# Fitting a nanobody to a staphylococcal EIIB domain

The surface this nanobody covers is a stretch of β-strands, their adjoining loops and the edge of a helix, where aliphatic side chains and a methionine lie alongside arginines and a histidine. It belongs to the EIIB type-1 domain of the PTS system MurNAc-GlcNAc-specific EIIBC component from *Staphylococcus haemolyticus*.

Target sequence: QQLAHHILDAVGGIDNVDNIIHCMTRVRLKINNETQVDYPKLKNIEGVLGVIQDERLQIVVGPGTVNEVSAEMVKLSGVQLGE

Starting nanobody: EVQLLESGGGLVQPGGSLRLSCAASGFTIDDAEMSWVRQAPGKGPEWVSGIIGRYDITYYADSVQGRFTISRDNSKNTLYLQMNSLRAEDTAVYYCARVSDRDGYPDNLWDYYDSRGQGTLVTVSS

The predicted pose of the binder on its target:
């Protein structure tokens, strides 16, 4: 739960996230304004194992955690879980 | 045609070491997320380790953290698992597998993968 809050804060808040999806180990975010993402802060969050900037901003949290984190981020942000 | 071929398994004493190899063809392993998954006799599959090679990101299950090391050699398109301080509970068939790009978290661990090899047996016994 704290992990989801910390990620949303580091990526510029709930208004900066358009869409959330996930895969086996990663939460994949569609970001509205890339300049609002604080990459150093994001990388330093306990539980974030890596950050990949691609078509989506990808946050590696590992296979045991990804479902809970993505679901909580959807709950907190109100954005629709993608796909 | 994607193919994954594991090798390097065998019989080893507790405390010993083995290095598993997984030769890949039909795709570039550095462009994929790869895992080692093991399955002990009569048990379900257990995820062991993973790598996103392009970004040099590695992860390990708690049961192997500090003892196993995942790596790859891009010039040989080969994934490795270095297993140290082996224990009897590490006995299993070890598979290398490519993570599917599809979203979701299915109930069956194997459904995360679109490809896997036939496995290589590791037996840790006195």
């Amino acid at each position: 739960q704290q992990l989801a809050h910390h990620i949303l804060d580091a990526v510029g808040g709930i208004d900066n996230v358009d869409n959330i999806i996930h895969c086996m180990t990663r939460v994949r975010l569609k970001i509205n304004n890339e300049t609002q993402v604080d990459y150093p802060k994001l990388k330093n969050i306990e539980g974030v194992l890596g950050v990949i900037q691609d078509e989506r901003l990808q946050i590696v949290v590992g296979p045991g955690t990804v479902n809970e984190v993505s679901a909580e981020m959807v709950k907190l942000s109100g954005v629709q879980l993608g796909e | 045609e994607v193919q994954l071929l594991e090798s390097g398994g065998g019989l080893v004493q507790p405390g010993g070491s083995l290095r598993l190899s997984c030769a890949a063809s039909g795709f570039t392993i550095d462009d994929a997320e790869m895992s080692w998954v093991r399955q002990a006799p009569g048990k379900g599959p257990e995820w062991v380790s993973g790598i996103i090679g392009r970004y040099d990101i590695t992860y390990y299950a708690d049961s192997v953290q500090g003892r196993f090391t995942i790596s790859r050699d891009n010039s040989k398109n080969t994934l490795y698992l270095q297993m140290n301080s082996l224990r009897a509970e590490d006995t299993a068939v070890y598979y290398c597998a490519r993570v599917s790009d599809r979203d979701g978290y299915p109930d069956n661990l194997w459904d995360y993968y679109d490809s896997r090899g036939q496995g290589t047996l590791v037996t840790v016994s006195s």

All structures and binding outcomes here are computational predictions, and none has been measured. Numbering runs sequentially along each chain and follows no antibody scheme. Each round mutates the parent, the best binder so far, and only a predicted gain is carried forward.

## Round 1: Arg102→Met

The starting nanobody cannot be placed reliably on the target, so this CDR3 arginine has no assignable partners. With methionine, predicted binding is unchanged, and the placement stays uncertain.

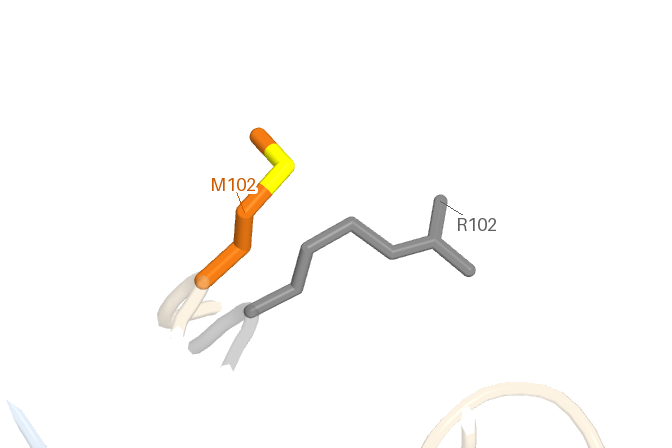
Arg102→Met has no target residue near enough to draw; close-ups show old side chains in gray, new ones in orange and target residues in blue. Throughout, dashed lines are the polar contacts of just the one model drawn; the text counts only contacts that most of the models share.

## Round 2: Ser35→Phe, Tyr55→Val, Val99→Asp

Each CDR takes a mutation, at a position whose contacts are unknown. The variant is predicted to bind about as well as the parent, still without a definite orientation.

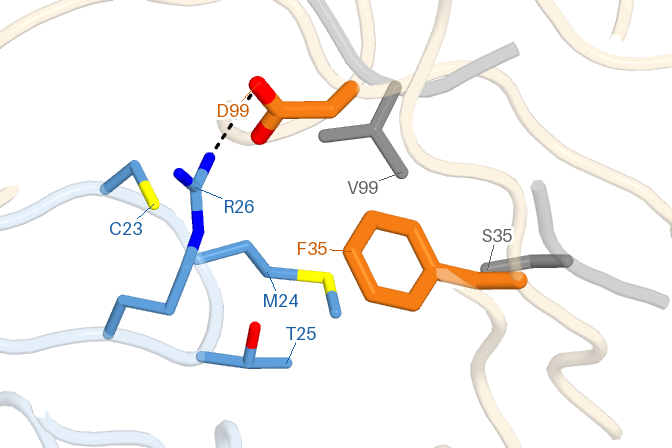
Val99→Asp and Ser35→Phe are shown with target Cys23, Met24, Thr25 and Arg26.

## Round 3: Ile52→Trp

The binder's Ile52, in CDR2, becomes a large aromatic residue. No change in affinity is expected, and the extra bulk does not settle the complex.

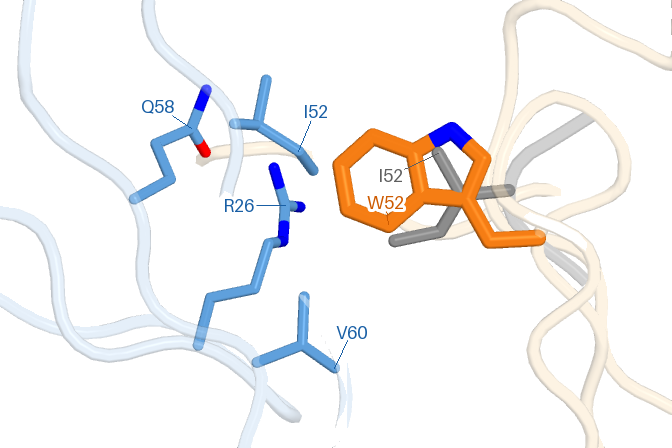
Binder Ile52→Trp appears with target Arg26, Ile52, Gln58 and Val60.

## Round 4: Tyr55→Gly

This mutation strips a CDR2 side chain away entirely. Predicted binding stays level, with no dependable contacts to interpret.

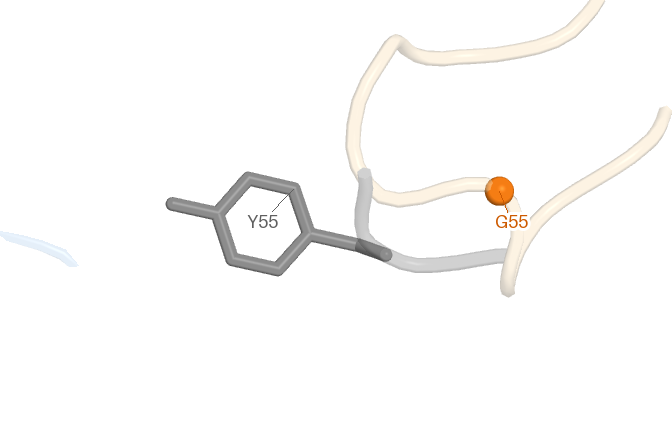
Tyr55→Gly is shown with the old binder laid onto the new pose and no target residue near enough to draw.

## Round 5: Tyr55→Leu

The same tyrosine now gives way to an aliphatic side chain. There is neither a predicted gain nor a loss, and the docking remains ambiguous.

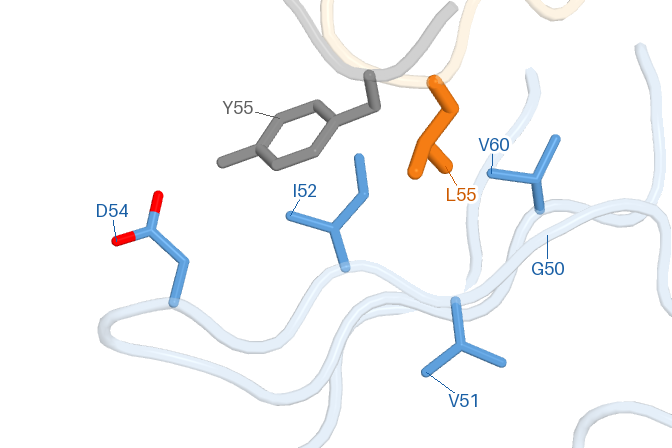
Tyr55→Leu is drawn with target Gly50, Val51, Ile52, Asp54 and Val60.

## Round 6: Tyr55→Arg, Gly104→Glu, Tyr105→Asn

Charged and polar side chains enter CDR2 and CDR3. Predicted binding is unaffected, and no trustworthy interface emerges.

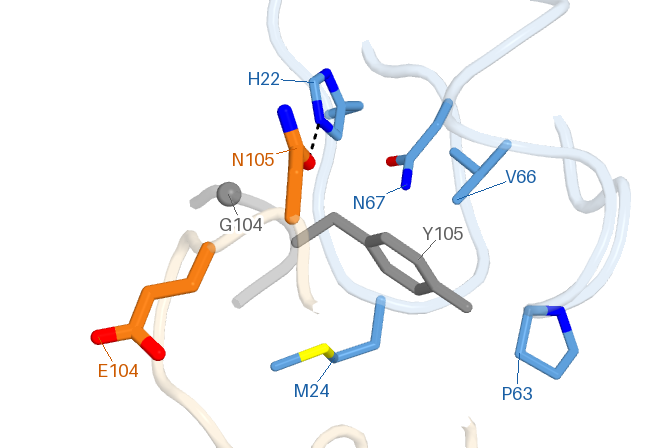
Tyr105→Asn and Gly104→Glu appear with target His22, Met24, Pro63, Val66 and Asn67.

## Round 7: Ile52→Gln

The binder's Ile52 trades a branched hydrocarbon for an amide. As with tryptophan, expected affinity holds steady and the orientation is unresolved.

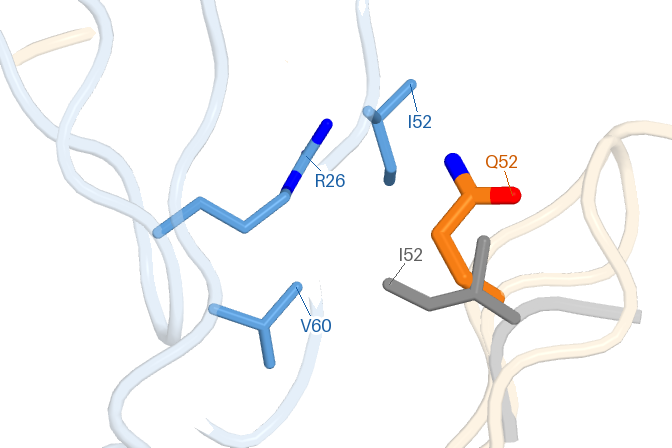
Binder Ile52→Gln is shown with target Arg26, Ile52 and Val60.

## Round 8: Arg102→Lys, Leu109→Ile, Tyr113→Phe

These CDR3 mutations are all conservative. Together they leave predicted binding where it was, and the nanobody still has no clear seat.

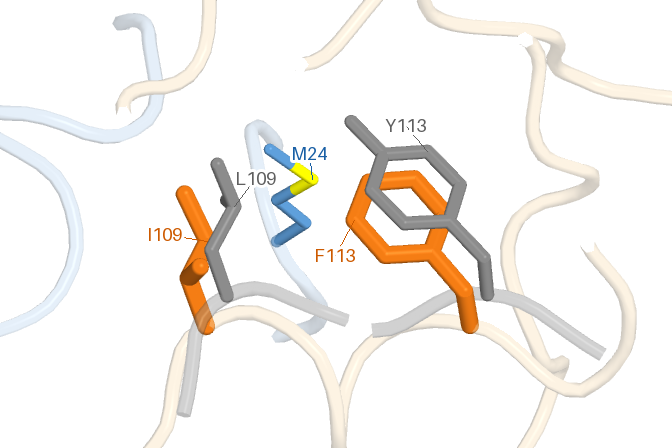
Tyr113→Phe and Leu109→Ile are drawn with target Met24.

## Round 9: Ile52→Tyr, Ile57→Met, Val99→Leu

Longer, largely hydrophobic side chains go into the binder's CDR2 and CDR3. The result is predicted to bind much like the parent, in a model too uncertain to say why.

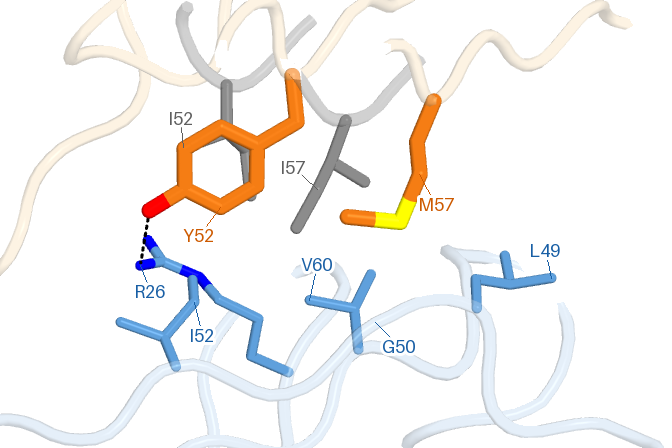
Binder Ile57→Met and Ile52→Tyr appear with target Arg26, Leu49, Gly50, Ile52 and Val60.

## Round 10: Tyr59→Leu

A CDR2 tyrosine with no established partners becomes leucine. This variant is predicted to bind better and becomes the parent.

The complex now has a credible arrangement, with Leu59 resting against target Thr25, Leu49 and Val60. A compact aliphatic side chain probably fits this mostly nonpolar patch better than a long phenol, allowing the neighbouring loops to settle.

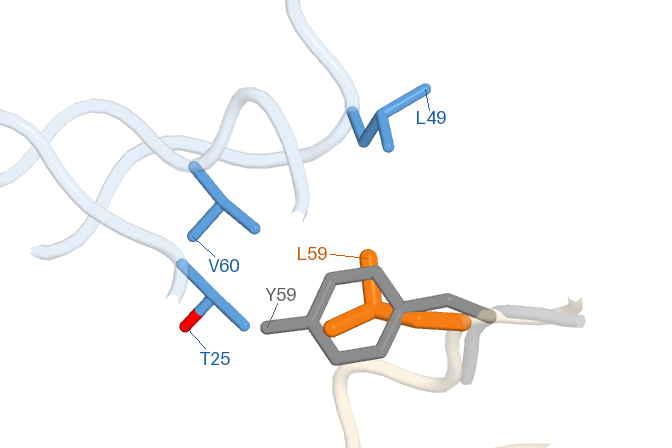
Tyr59→Leu is shown with target Thr25, Leu49 and Val60.

## Round 11: Arg54→Ala

In the new parent, Arg54 of CDR2 forms a salt bridge with target Asp54. Cutting it back to alanine leaves predicted binding unchanged.

Ala54 has no lasting partner, and binder Trp47 leaves target Met24. Meanwhile, binder Tyr105 gains a hydrogen bond to the target's Gly82 backbone, and Tyr112 gains one to target Asn67. Either the salt bridge is worth little or these bonds compensate.

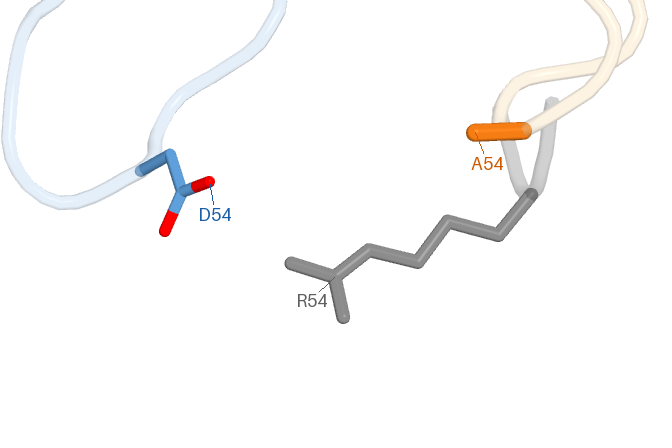
Arg54→Ala is drawn with target Asp54.

## Round 12: Arg54→Asn, Gly104→Phe, Leu109→Phe

Binder Arg54 pairs with target Asp54, Gly104 makes a backbone-to-backbone hydrogen bond with target His22, and Leu109 grazes target Met24. Replacing all three makes no appreciable difference to expected affinity.

The nanobody shifts. Asn54 holds nothing steadily, Phe104 only brushes target Ile21, His22, Gly82 and Glu83, and Phe109 sits against target Met24. Binder Glu33, Trp47 and Ile52 gain packing, while its Ile57 loses packing and Tyr55 a hydrogen bond. The exchanges seem to cancel.

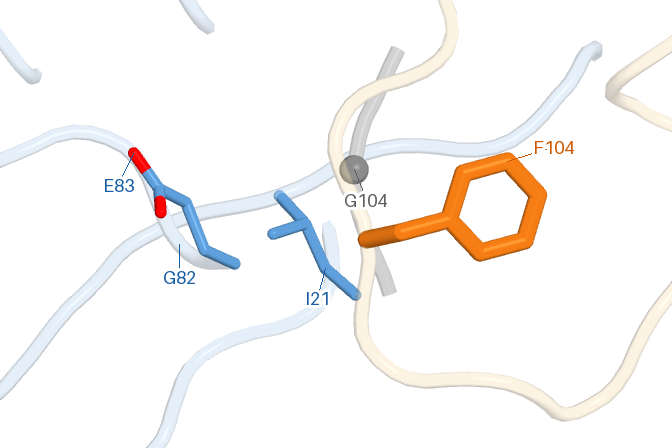
Gly104→Phe appears with target Ile21, Gly82 and Glu83, with the old binder laid onto the new pose.

## Round 13: Tyr112→Leu

Tyr112 in CDR3 lies against target Met24. With leucine here, the nanobody is predicted to bind worse, so tyrosine stays.

The model no longer places the binder reliably. Aromatic rings pair well with methionine's polarizable sulfur, and leucine probably lacks the reach and flat face to substitute.

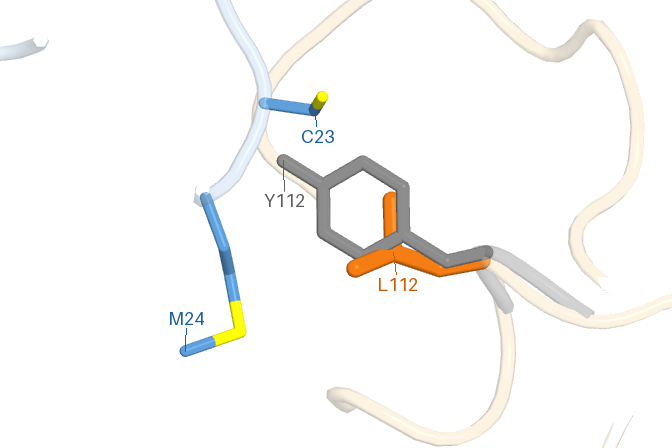
Tyr112→Leu is shown with target Cys23 and Met24, with the old binder superimposed on the new pose.

## Round 14: Tyr55→Val

Binder Tyr55 leans on target Ile52 and hydrogen-bonds to target Asp54. Predicted binding is about the same with valine.

Val55 keeps the hydrophobic contact, suggesting that the hydrogen bond is dispensable. Elsewhere in the binder, Glu33, Asp103 and Tyr112 pick up contacts while Trp47 and Ile57 give some up.

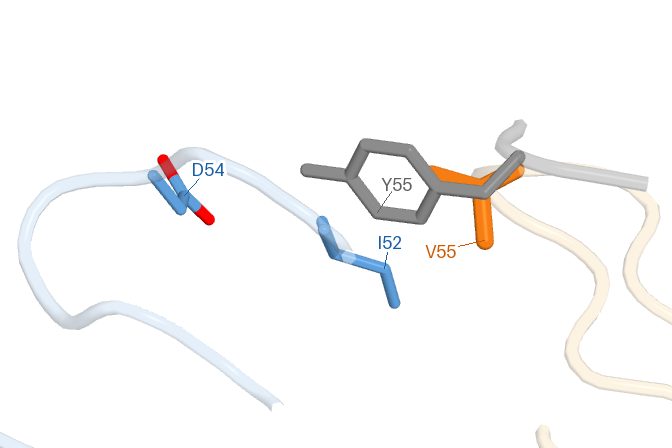
Tyr55→Val is drawn with target Ile52 and Asp54.

## Round 15: Arg54→Gly, Tyr55→Phe, Asp107→Ser

Binder Arg54 and Tyr55 both engage target Asp54, whereas Asp107 has no consistent partner. The combination is expected neither to enhance nor to reduce affinity.

Phe55 still meets target Ile52, but Gly54 and Ser107 make no stable contact. CDR3 gains interactions with target Cys23, Arg28 and Glu83 as binder Ile57 and Leu59 lose some packing. The polar links to target Asp54 again look replaceable.

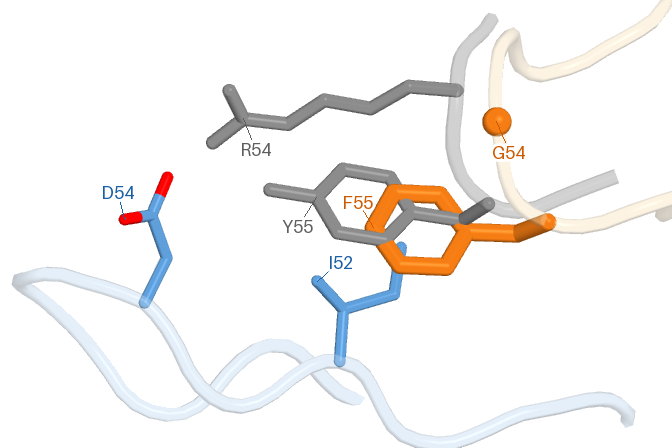
Tyr55→Phe and Arg54→Gly appear with target Ile52 and Asp54.

## Round 16: Gly104→Asp

Binder Gly104, whose backbone bonds to that of target His22, acquires an acidic side chain. Predicted binding is essentially unchanged.

Asp104 finds no steady partner. Binder Tyr55 also loses its bond to target Asp54, and Ile57 its contact with target Ile52. The contacts do not explain why these losses are tolerated.

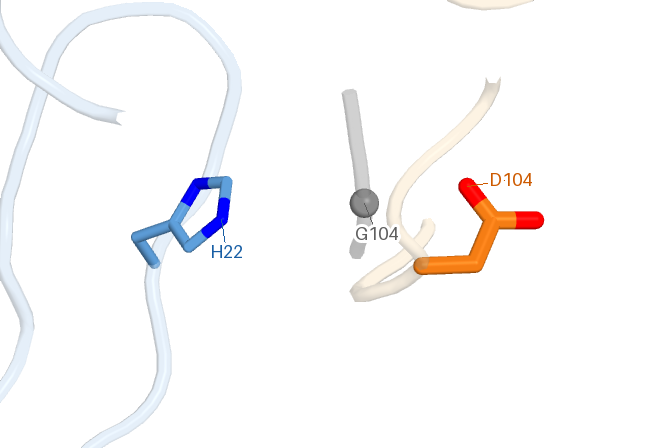
Gly104→Asp is shown with target His22.

## Round 17: Ala32→Ser, Arg102→Met, Asp103→Tyr

Binder Ala32 and Arg102 have no persistent contacts, while Asp103 forms a salt bridge with target Arg28. The three mutations bring a predicted gain, and all pass into the parent.

Ser32 stays unengaged and Met102 just reaches target Cys23, but Tyr103 spreads across target Ile21, His22, Cys23 and Arg28. Binder Glu33 now meets target Thr25, and Tyr105 hydrogen-bonds to the target's Ser70 and Asn67 backbone. Broad aromatic packing may outweigh the lost ion pair, though no mutation can be credited alone. Arg102→Met is neutral in round 1, but in a parent with no settled interface.

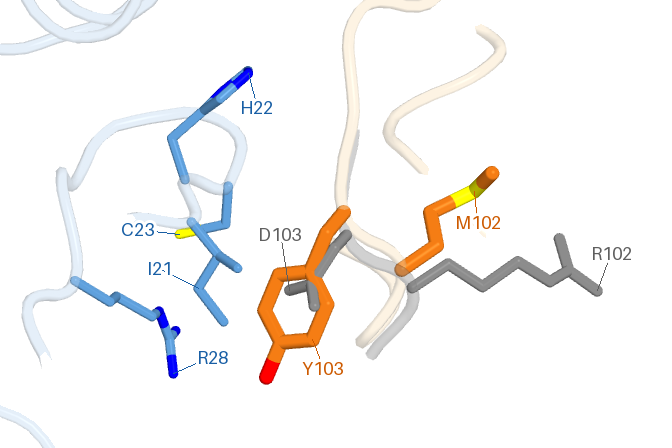
Asp103→Tyr and Arg102→Met are drawn with target Ile21, His22, Cys23 and Arg28.

## Round 18: Tyr105→Gln

Binder Tyr105 lies against target His22 and Asn67, hydrogen-bonding to the target's His22, Ser70 and Asn67 backbone. With glutamine, predicted binding is improved, and the mutation is kept.

Gln105 both touches and hydrogen-bonds to target Asn67, and binder Gly104 regains its backbone bond to target His22. The slimmer side chain may let the main chains pair more comfortably. Asparagine brings no predicted gain in round 6, but it comes there with other mutations and an unplaced parent.

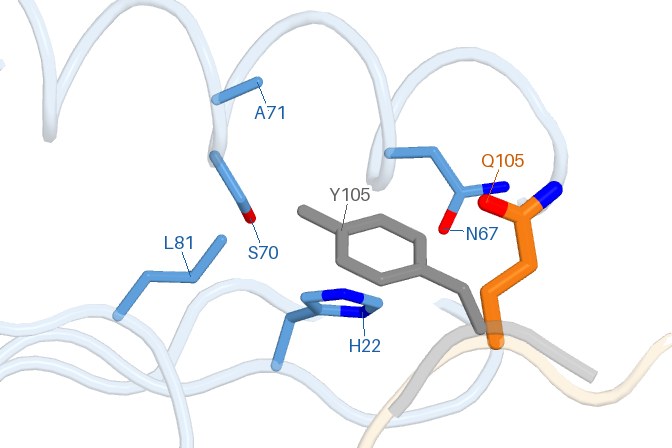
Tyr105→Gln appears with target His22, Asn67, Ser70, Ala71 and Leu81.

## The design with Ala32→Ser, Tyr59→Leu, Arg102→Met, Asp103→Tyr and Tyr105→Gln

The round 18 design is the best overall. It is predicted to bind far better than the start, with moderate confidence in its modelled interface.

Final nanobody: EVQLLESGGGLVQPGGSLRLSCAASGFTIDDSEMSWVRQAPGKGPEWVSGIIGRYDITLYADSVQGRFTISRDNSKNTLYLQMNSLRAEDTAVYYCARVSDMYGQPDNLWDYYDSRGQGTLVTVSS

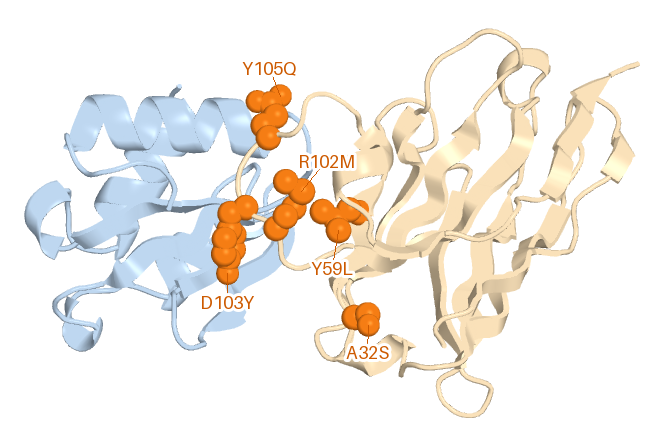
The final complex shows the target in pale blue and the binder in pale orange, with side chains that differ from the start as orange spheres.

## What this target wants from a binder

The predictions favor hydrophobic cover for the target's Leu49, Ile52 and Val60. CDR2 supplies it through leucine at 59, isoleucines at 52 and 57, and position 55, where tyrosine and valine serve about equally. Target Met24 suits a largely aromatic surround, made by binder Trp47, Tyr112 and Tyr113 together with Val99.

Around target His22, the favored CDR3 has an aromatic residue at 103, a backbone free to pair at 104, and glutamine at 105 reaching target Asn67. Binder Glu33 adds a carboxylate that bonds to target Thr25 and Arg26, though it is never mutated here.

The predictions argue against replacing the binder's ring at 112 with leucine, and against tyrosine at 59 or 105. They give little reason to chase polar contacts with target Asp54, which can be lost with no evident cost in predicted binding.